The target was a fragment of heat shock protein 70 from flowering plants, a chaperone that helps other proteins fold. Its binding site combined the exposed edge of a beta sheet, the sheet's face and a neighboring helix.

Target sequence: MASNNNGKTIGIDYGTTNCLMAVWQNNLVEVIPNEQGQISTSSYVAFTDTEILIGDDAKNQAFANPENTVFDVKRLIGRPFSHPSVQRNLKHWPFMIVSGPGDKPMIAVQDKGKEEGYIAEQISGMALTKMKEIAEVYFGQPVQKRRFSSGTFH

The starting design was a 91-residue minibinder that met this site with three helices and a strand.

Starting sequence: SEEEVLKEFFKVDEKFEDLLEEITEASKDTPPMKAFKKRKRRLLGDDDDDDDDDDDDDYFFMDEEQLEELIELHEKLLEFREELREAEEQQ

Predicted structure:
């Protein structure tokens, strides 16, 4: 832990379907809201014809794109395809998982019209990148804070 | 060759998994972890104690440099996808 350089530590609760993020600084914990002001962000990654969606945007289109909207990848990390829990969950996932080299689970999706395979670590890395972006926006806001009345700003 | 690309890919993947596991182990039972879990319960409610062991293993506390390192390894993994595709086409 290199706390001497920045004086703060980022905590991530990486859940099966949702992530929360917090900062630990000055013996205080503060939950970091996402760009929509919510305290949790969906652990979803979706592959569409034009782009990769990460987070709530991915979840919001899941009903129209179930085979290419990936979630629950924490159940795959560090486990072979043949692992009993992986095999048990295959029936419940709308996306396809196959055995890759070394019996590594590979998630097969249509990525911009092309069939691609991703390992769970690649998917989780996309989610971590999104969480980093959320933190950068949060800490990049002006130091000056103003308490507004509830309701519409203007 | 395809074999060389795959060997390097799994080498990078192993580094990613090792770093994540190291961060996870170092985070257990720390004051930041305990404070985060307490704050999470207050914000989301303590609806159910059936929290299962699965959730405890995914709490990570890392500094910004560790997070950047994980992301750099992830980006390398993504770059190998294209290299692997090119190697397959050459066969």
């Amino acid at each position: 832990m290199a706390s001497n350089n920045n004086g703060k530590t980022i905590g991530i609760d990486y859940g099966t379907t949702n992530c929360l993020m917090a900062v630990w600084q000055n013996n205080l914990v503060e939950v970091i809201p996402n760009e929509q002001g919510q305290i949790s962000t969906s652990s979803y990654v979706a592959f569409t014809d034009t782009e990769i969606l990460i987070g709530d945007d991915a979840k919001n289109q899941a009903f129209a794109n179930p085979e290419n909207t990936v979630f629950d990848v924490k159940r795959l990390i560090g486990r072979p395809f043949s692992h009993p829990s992986v095999q048990r969950n295959l029936k419940h996932w709308p996306f396809m998982i196959v055995s890759g080299p070394g019996d590594k689970p590979m998630i097969a999706v249509q990525d911009k019209g092309k069939e691609e395979g991703y390992i769970a670590e690649q998917i989780s890395g996309m989610a971590l990148t999104k969480m980093k972006e959320i933190a950068e926006v949060y800490f990049g806001q002006p130091v000056q804070k103003r308490r507004f009345s509830s309701g519409t700003f203007h | 060759s395809e074999e060389e690309v795959l060997k390097e890919f799994f080498k990078v993947d192993e580094k990613f998994e090792d770093l994540l596991e190291e961060i996870t182990e170092a985070s257990k039972d720390t004051p930041p972890m305990k404070a985060f879990k307490k704050r999470k319960r207050r914000l989301l409610g303590d609806d159910d104690d059936d929290d299962d062991d699965d959730d405890d293993d995914d709490y990570f506390f890392m500094d910004e440099e560790q997070l950047e390192e994980l992301i750099e390894l992830h980006e390398k993994l993504l770059e190998f996808r294209e290299e692997l595709r090119e190697a397959e086409e050459q066969q």

All structures and binding effects here were predicted by a model, so experiments might tell a different story.

## Trial 1: L78M

L78M, in the binder's third helix, made predicted binding much stronger. Leucine had rested against target Y118, while methionine also reached Q122 and M126. Its longer, flexible side chain probably filled the space between them better. This variant became the running best.

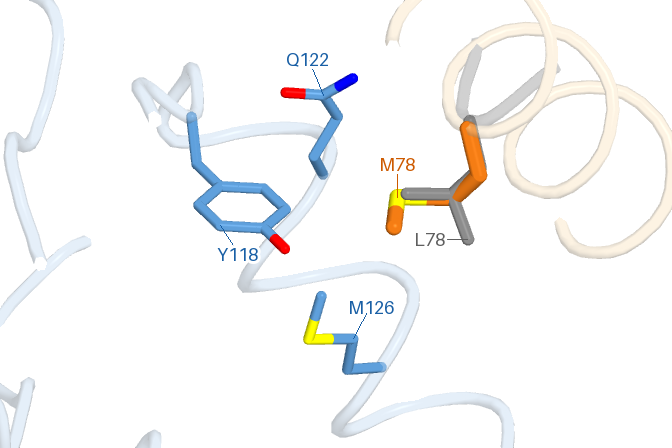
L78M beside target Y118, Q122 and M126, with the old side chain gray, the new one orange and target residues blue. Throughout, dashed lines are the polar contacts of just the one model drawn; the text counts only contacts that most of the models share.

## Trial 2: L77I

Next door, L77I left predicted binding about the same and was not kept. Isoleucine still touched target Q122, but the backbone hydrogen bond to it disappeared. Gains elsewhere, including a salt bridge from binder E89 to target K114, may have balanced the losses.

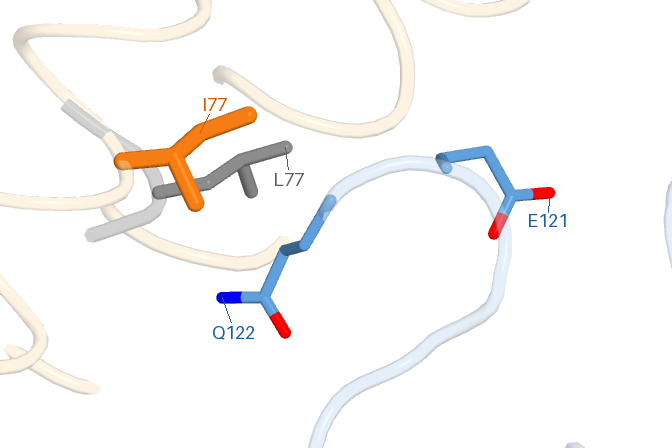
L77I beside target E121 and Q122.

## Trial 3: A35M

A35M, in the second helix, was predicted to destabilize the complex. Alanine had nestled against target W24 and V29, whereas methionine kept only V29. Binder P31, F36 and R39 each lost a contact too, suggesting that methionine disturbed its neighbors. Alanine stayed.

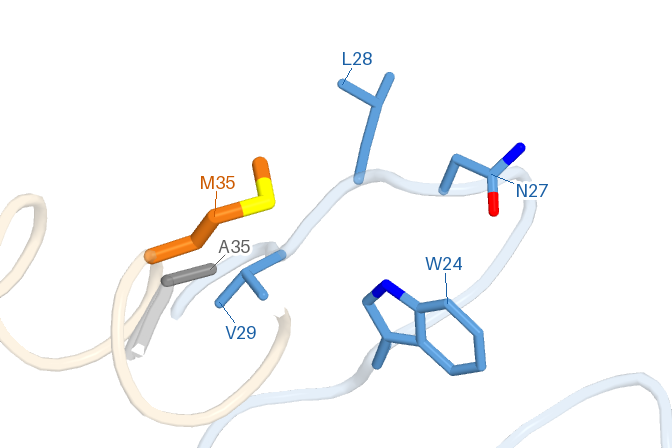
A35M near target W24, N27, L28 and V29.

## Trial 4: E65P, Q66I, E68R, E69D

Together, E65P, Q66I, E68R and E69D underperformed in silico and were dropped. These third-helix positions had made little contact with the target. R68 gained a hydrogen bond to the backbone of target V143 but brought positive charge close to K132. That repulsion may have contributed, though no substitution was tested alone.

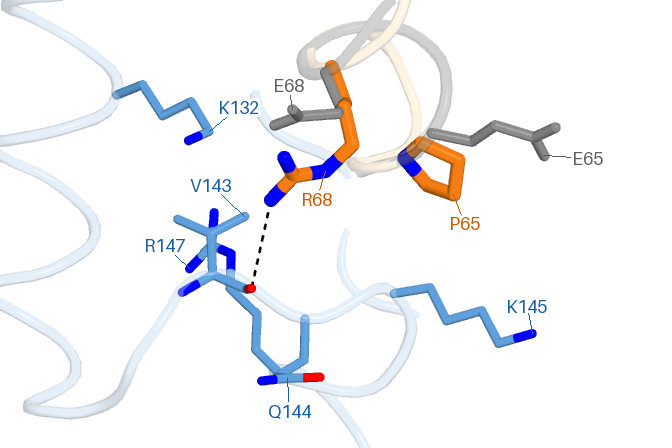
E68R and E65P near target K132, V143, K145 and R147.

## Trial 5: F16W, M62K

Pairing F16W with M62K gave a poorer predicted binder, so neither was kept. In the first helix, tryptophan held on to target E121 and added S124. The binder's strand, however, lost backbone hydrogen bonds from position 62 to target I10 and from D58 to target Y14. Looser strand pairing plausibly outweighed any gain.

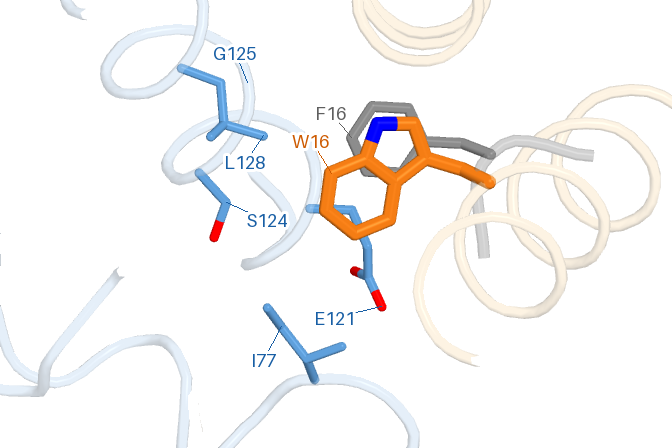
F16W among target I77, E121, S124, G125 and L128.

## Trial 6: F9W

With F9W in the first helix, predicted binding was weaker, and phenylalanine stayed. Both rings lay against target I119, so the larger one added no partner, while binder F10 lost touch with target K104. The contacts offered little further explanation.

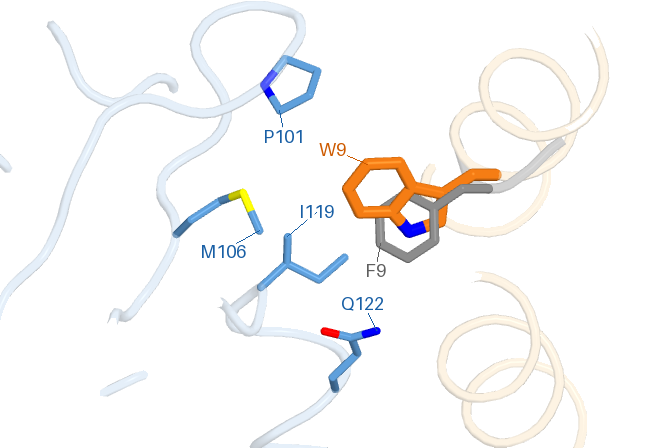
F9W near target P101, M106, I119 and Q122.

## Trial 7: D13G, A35Q

D13G and A35Q together were predicted to stabilize the complex, and both joined the running best. Glycine in the first helix gave up a salt bridge to target K104 but removed a negative charge near target E121. Glutamine touched target L28 and V29 and hydrogen-bonded to the V29 backbone, which methionine at this position had not done. Either change could have driven the gain.

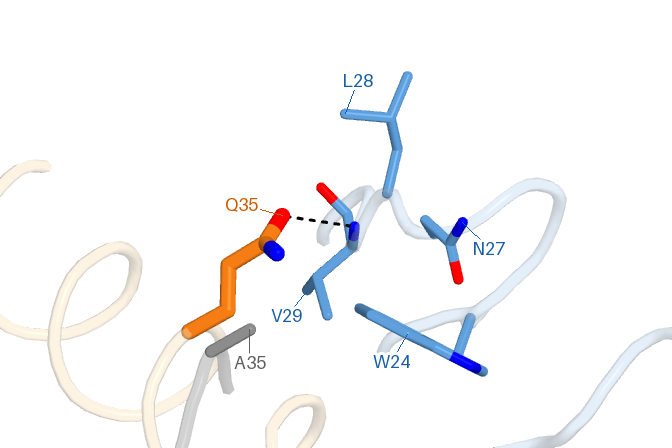
A35Q near target W24, N27, L28 and V29.

## Trial 8: L44M, M78F

The variant with L44M and M78F was predicted to bind worse and was set aside. In the second helix, M44 kept target I39 and added L20. F78 retained target M126 and reached F148 but lost Y118 and Q122. A rigid ring may have fitted this spot less well than methionine, although the two effects were not separated.

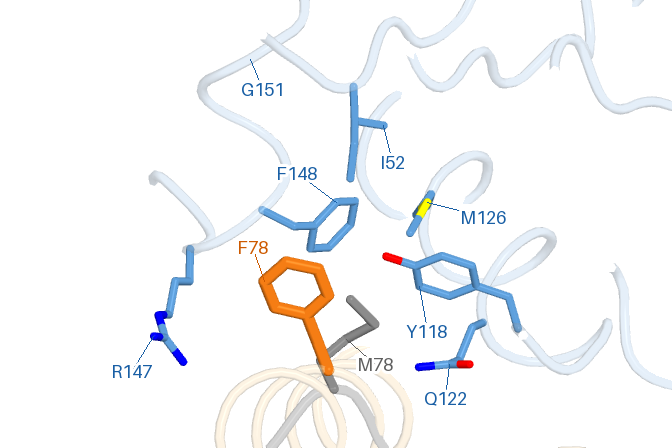
M78F among target Y118, Q122, M126 and F148.

## Trial 9: M62I, L67M

M62I with L67M made little difference to predicted binding, leaving the running best unchanged. Isoleucine, whose branched shape suits strands, preserved the backbone bond to target I10 and added packing there. In the third helix, methionine leaned on target K132 as leucine had. Other contacts shifted both ways.

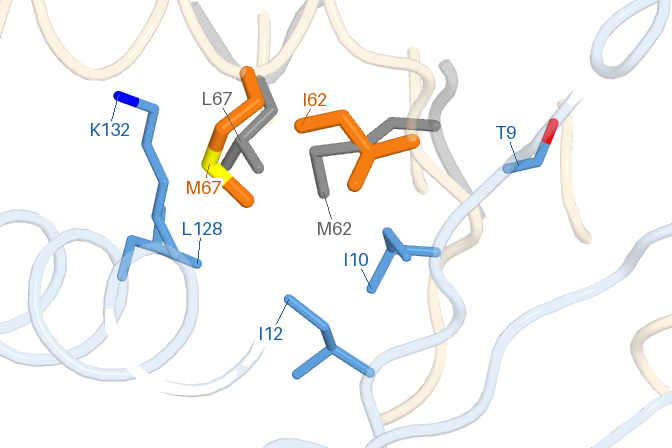
M62I and L67M near target I10, I12, L128 and K132.

## Trial 10: I71L

On its own, I71L performed about as well in silico as the running best and was not adopted. Leucine extended this third-helix contact from target K132 to L128 and T129. Meanwhile, binder L70 lost target L128 and binder E68 lost its salt bridge to target R146, perhaps cancelling the benefit.

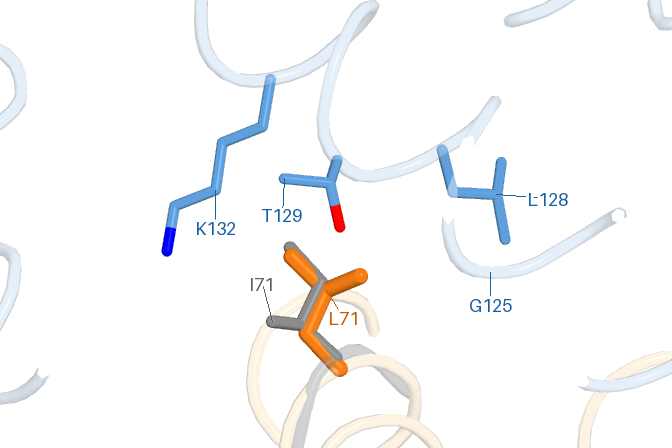
I71L beside target G125, L128, T129 and K132.

## Trial 11: R81Q

Farther along the third helix, R81Q produced a better predicted binder and was carried forward. Arginine had formed a salt bridge with target E116. Glutamine instead settled against target Y118 and hydrogen-bonded to Q122 and the G117 backbone. These close polar contacts were apparently worth more than the charge pair.

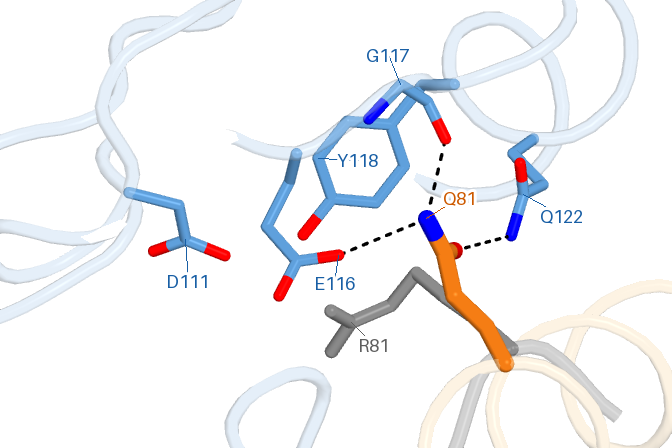
R81Q among target E116, G117, Y118 and Q122.

## Trial 12: E17I, K40R, L67I, L70I

Combining E17I, K40R, L67I and L70I weakened predicted binding, and none was retained. I17 removed a like charge near target E121 but sacrificed a salt bridge to K104, and I70 drew away from target L128. R40 preserved the salt bridge to target D13, while I67 added target I10. The losses at binder positions 17 and 70 were plausible causes.

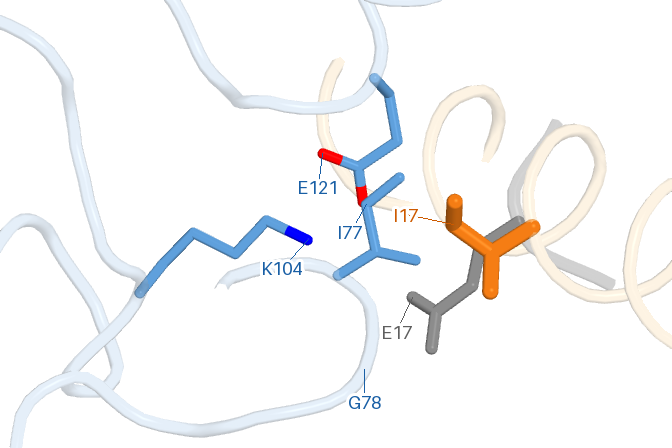
E17I near target I77, G78, K104 and E121.

## Trial 13: D57H, M62I, I71L, H74L

A variant carrying D57H, M62I, I71L and H74L outperformed the running best in silico and replaced it. On the strand, D57 had lacked a steady partner, but histidine hydrogen-bonded to target D13 and touched G15. The adjoining binder loop also engaged target T16, K74 and R75. Removing an acid near target D13 may have helped this stretch settle.

I62 added packing against target I10, and L71 traded target K132 for R146. L74 stayed against target Q122, G125 and F148, while giving up M126 and a hydrogen bond. Since M62I and I71L had appeared in neutral trials, D57H or H74L seemed likelier contributors, but neither was isolated.

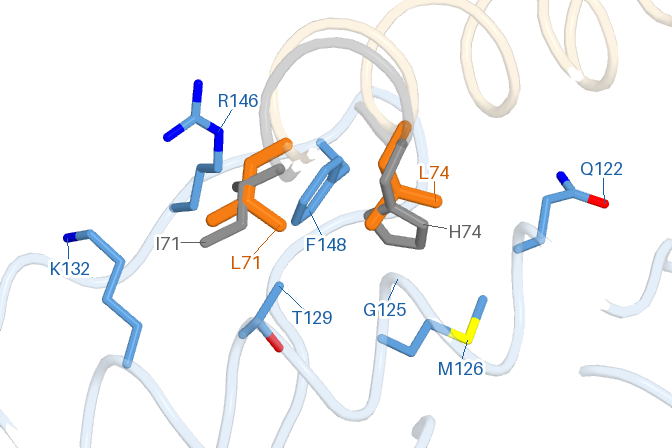
H74L and I71L near target Q122, G125, T129, R146 and F148.

## Trial 14: F61P, L67F, L71F, L77A

F61P, L67F, L71F and L77A together made a far poorer predicted binder, which was discarded. It could not be placed reliably on the target, so its contacts were unknown. F61 had touched target T9, I10, G11, W24 and V29. Proline lacks both that aromatic ring and a backbone NH, so it may have disrupted the strand, though the three helix substitutions could also have hurt.

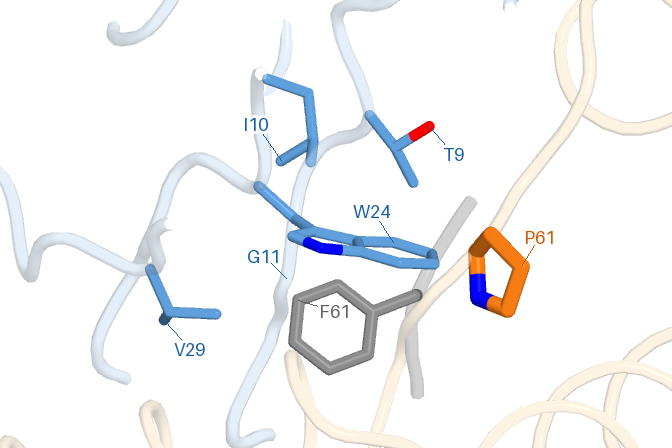
F61P, with the variant laid onto the earlier design's pose, near target T9, I10, G11, W24 and V29.

## Trial 15: F16Y, E64R, L71R, Q81N

The set F16Y, E64R, L71R and Q81N was predicted to destabilize the complex and was not kept. N81 preserved glutamine's contacts, and position 64 remained peripheral. Y16 lost target E121 and S124, while R71 lost target T129 and R146, possibly repelled by the positive charges nearby. That lost packing was the likelier explanation.

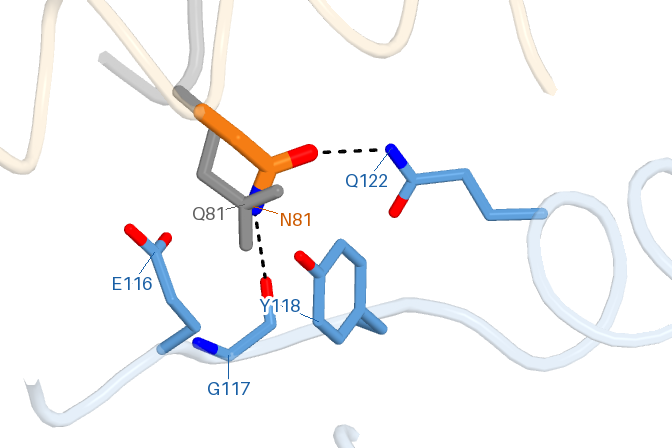
Q81N among target E116, G117, Y118 and Q122.

## What the predictions favor

The best design came from trial 13 and was predicted to bind far better than the start, with a confidently modelled interface. It carried D13G, A35Q, D57H, M62I, I71L, H74L, L78M and R81Q.

Final sequence: SEEEVLKEFFKVGEKFEDLLEEITEASKDTPPMKQFKKRKRRLLGDDDDDDDDDDDHDYFFIDEEQLEELLELLEKLMEFQEELREAEEQQ

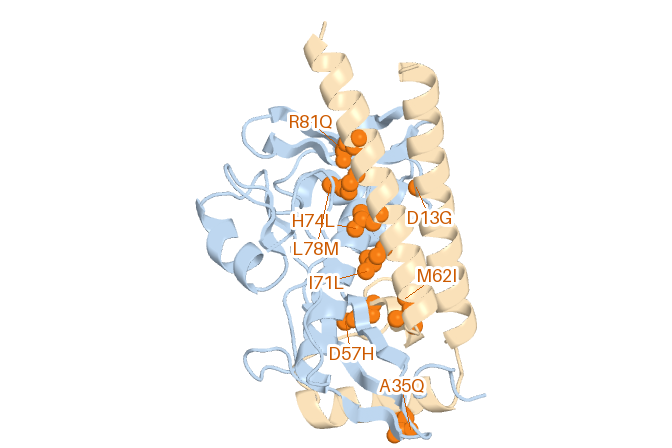
The final complex, with the target pale blue, the binder pale orange and side chains that differ from the start as orange spheres.

The predictions favor a binder strand whose positions 58, 60 and 62 pair with the backbone of target Y14, I12 and I10. Around it, the best design placed aromatic F36 and F61 against the sheet and offered K40 and H57 to acidic target D13.

The clearest preferences lie in the binder's third helix: flexible methionine at 78 and a hydrogen-bonding amide at 81, both meeting target Y118 and Q122. Combined substitutions give more tentative support to glutamine at 35, phenylalanine at 16, glycine at 13 and aliphatic side chains at 71 and 74.

The predictions argue against tryptophan at binder position 9 and methionine at 35. Less certainly, they discourage proline at 61, lysine at 62, a rigid ring at 78, and positive charges facing target K132 and R146.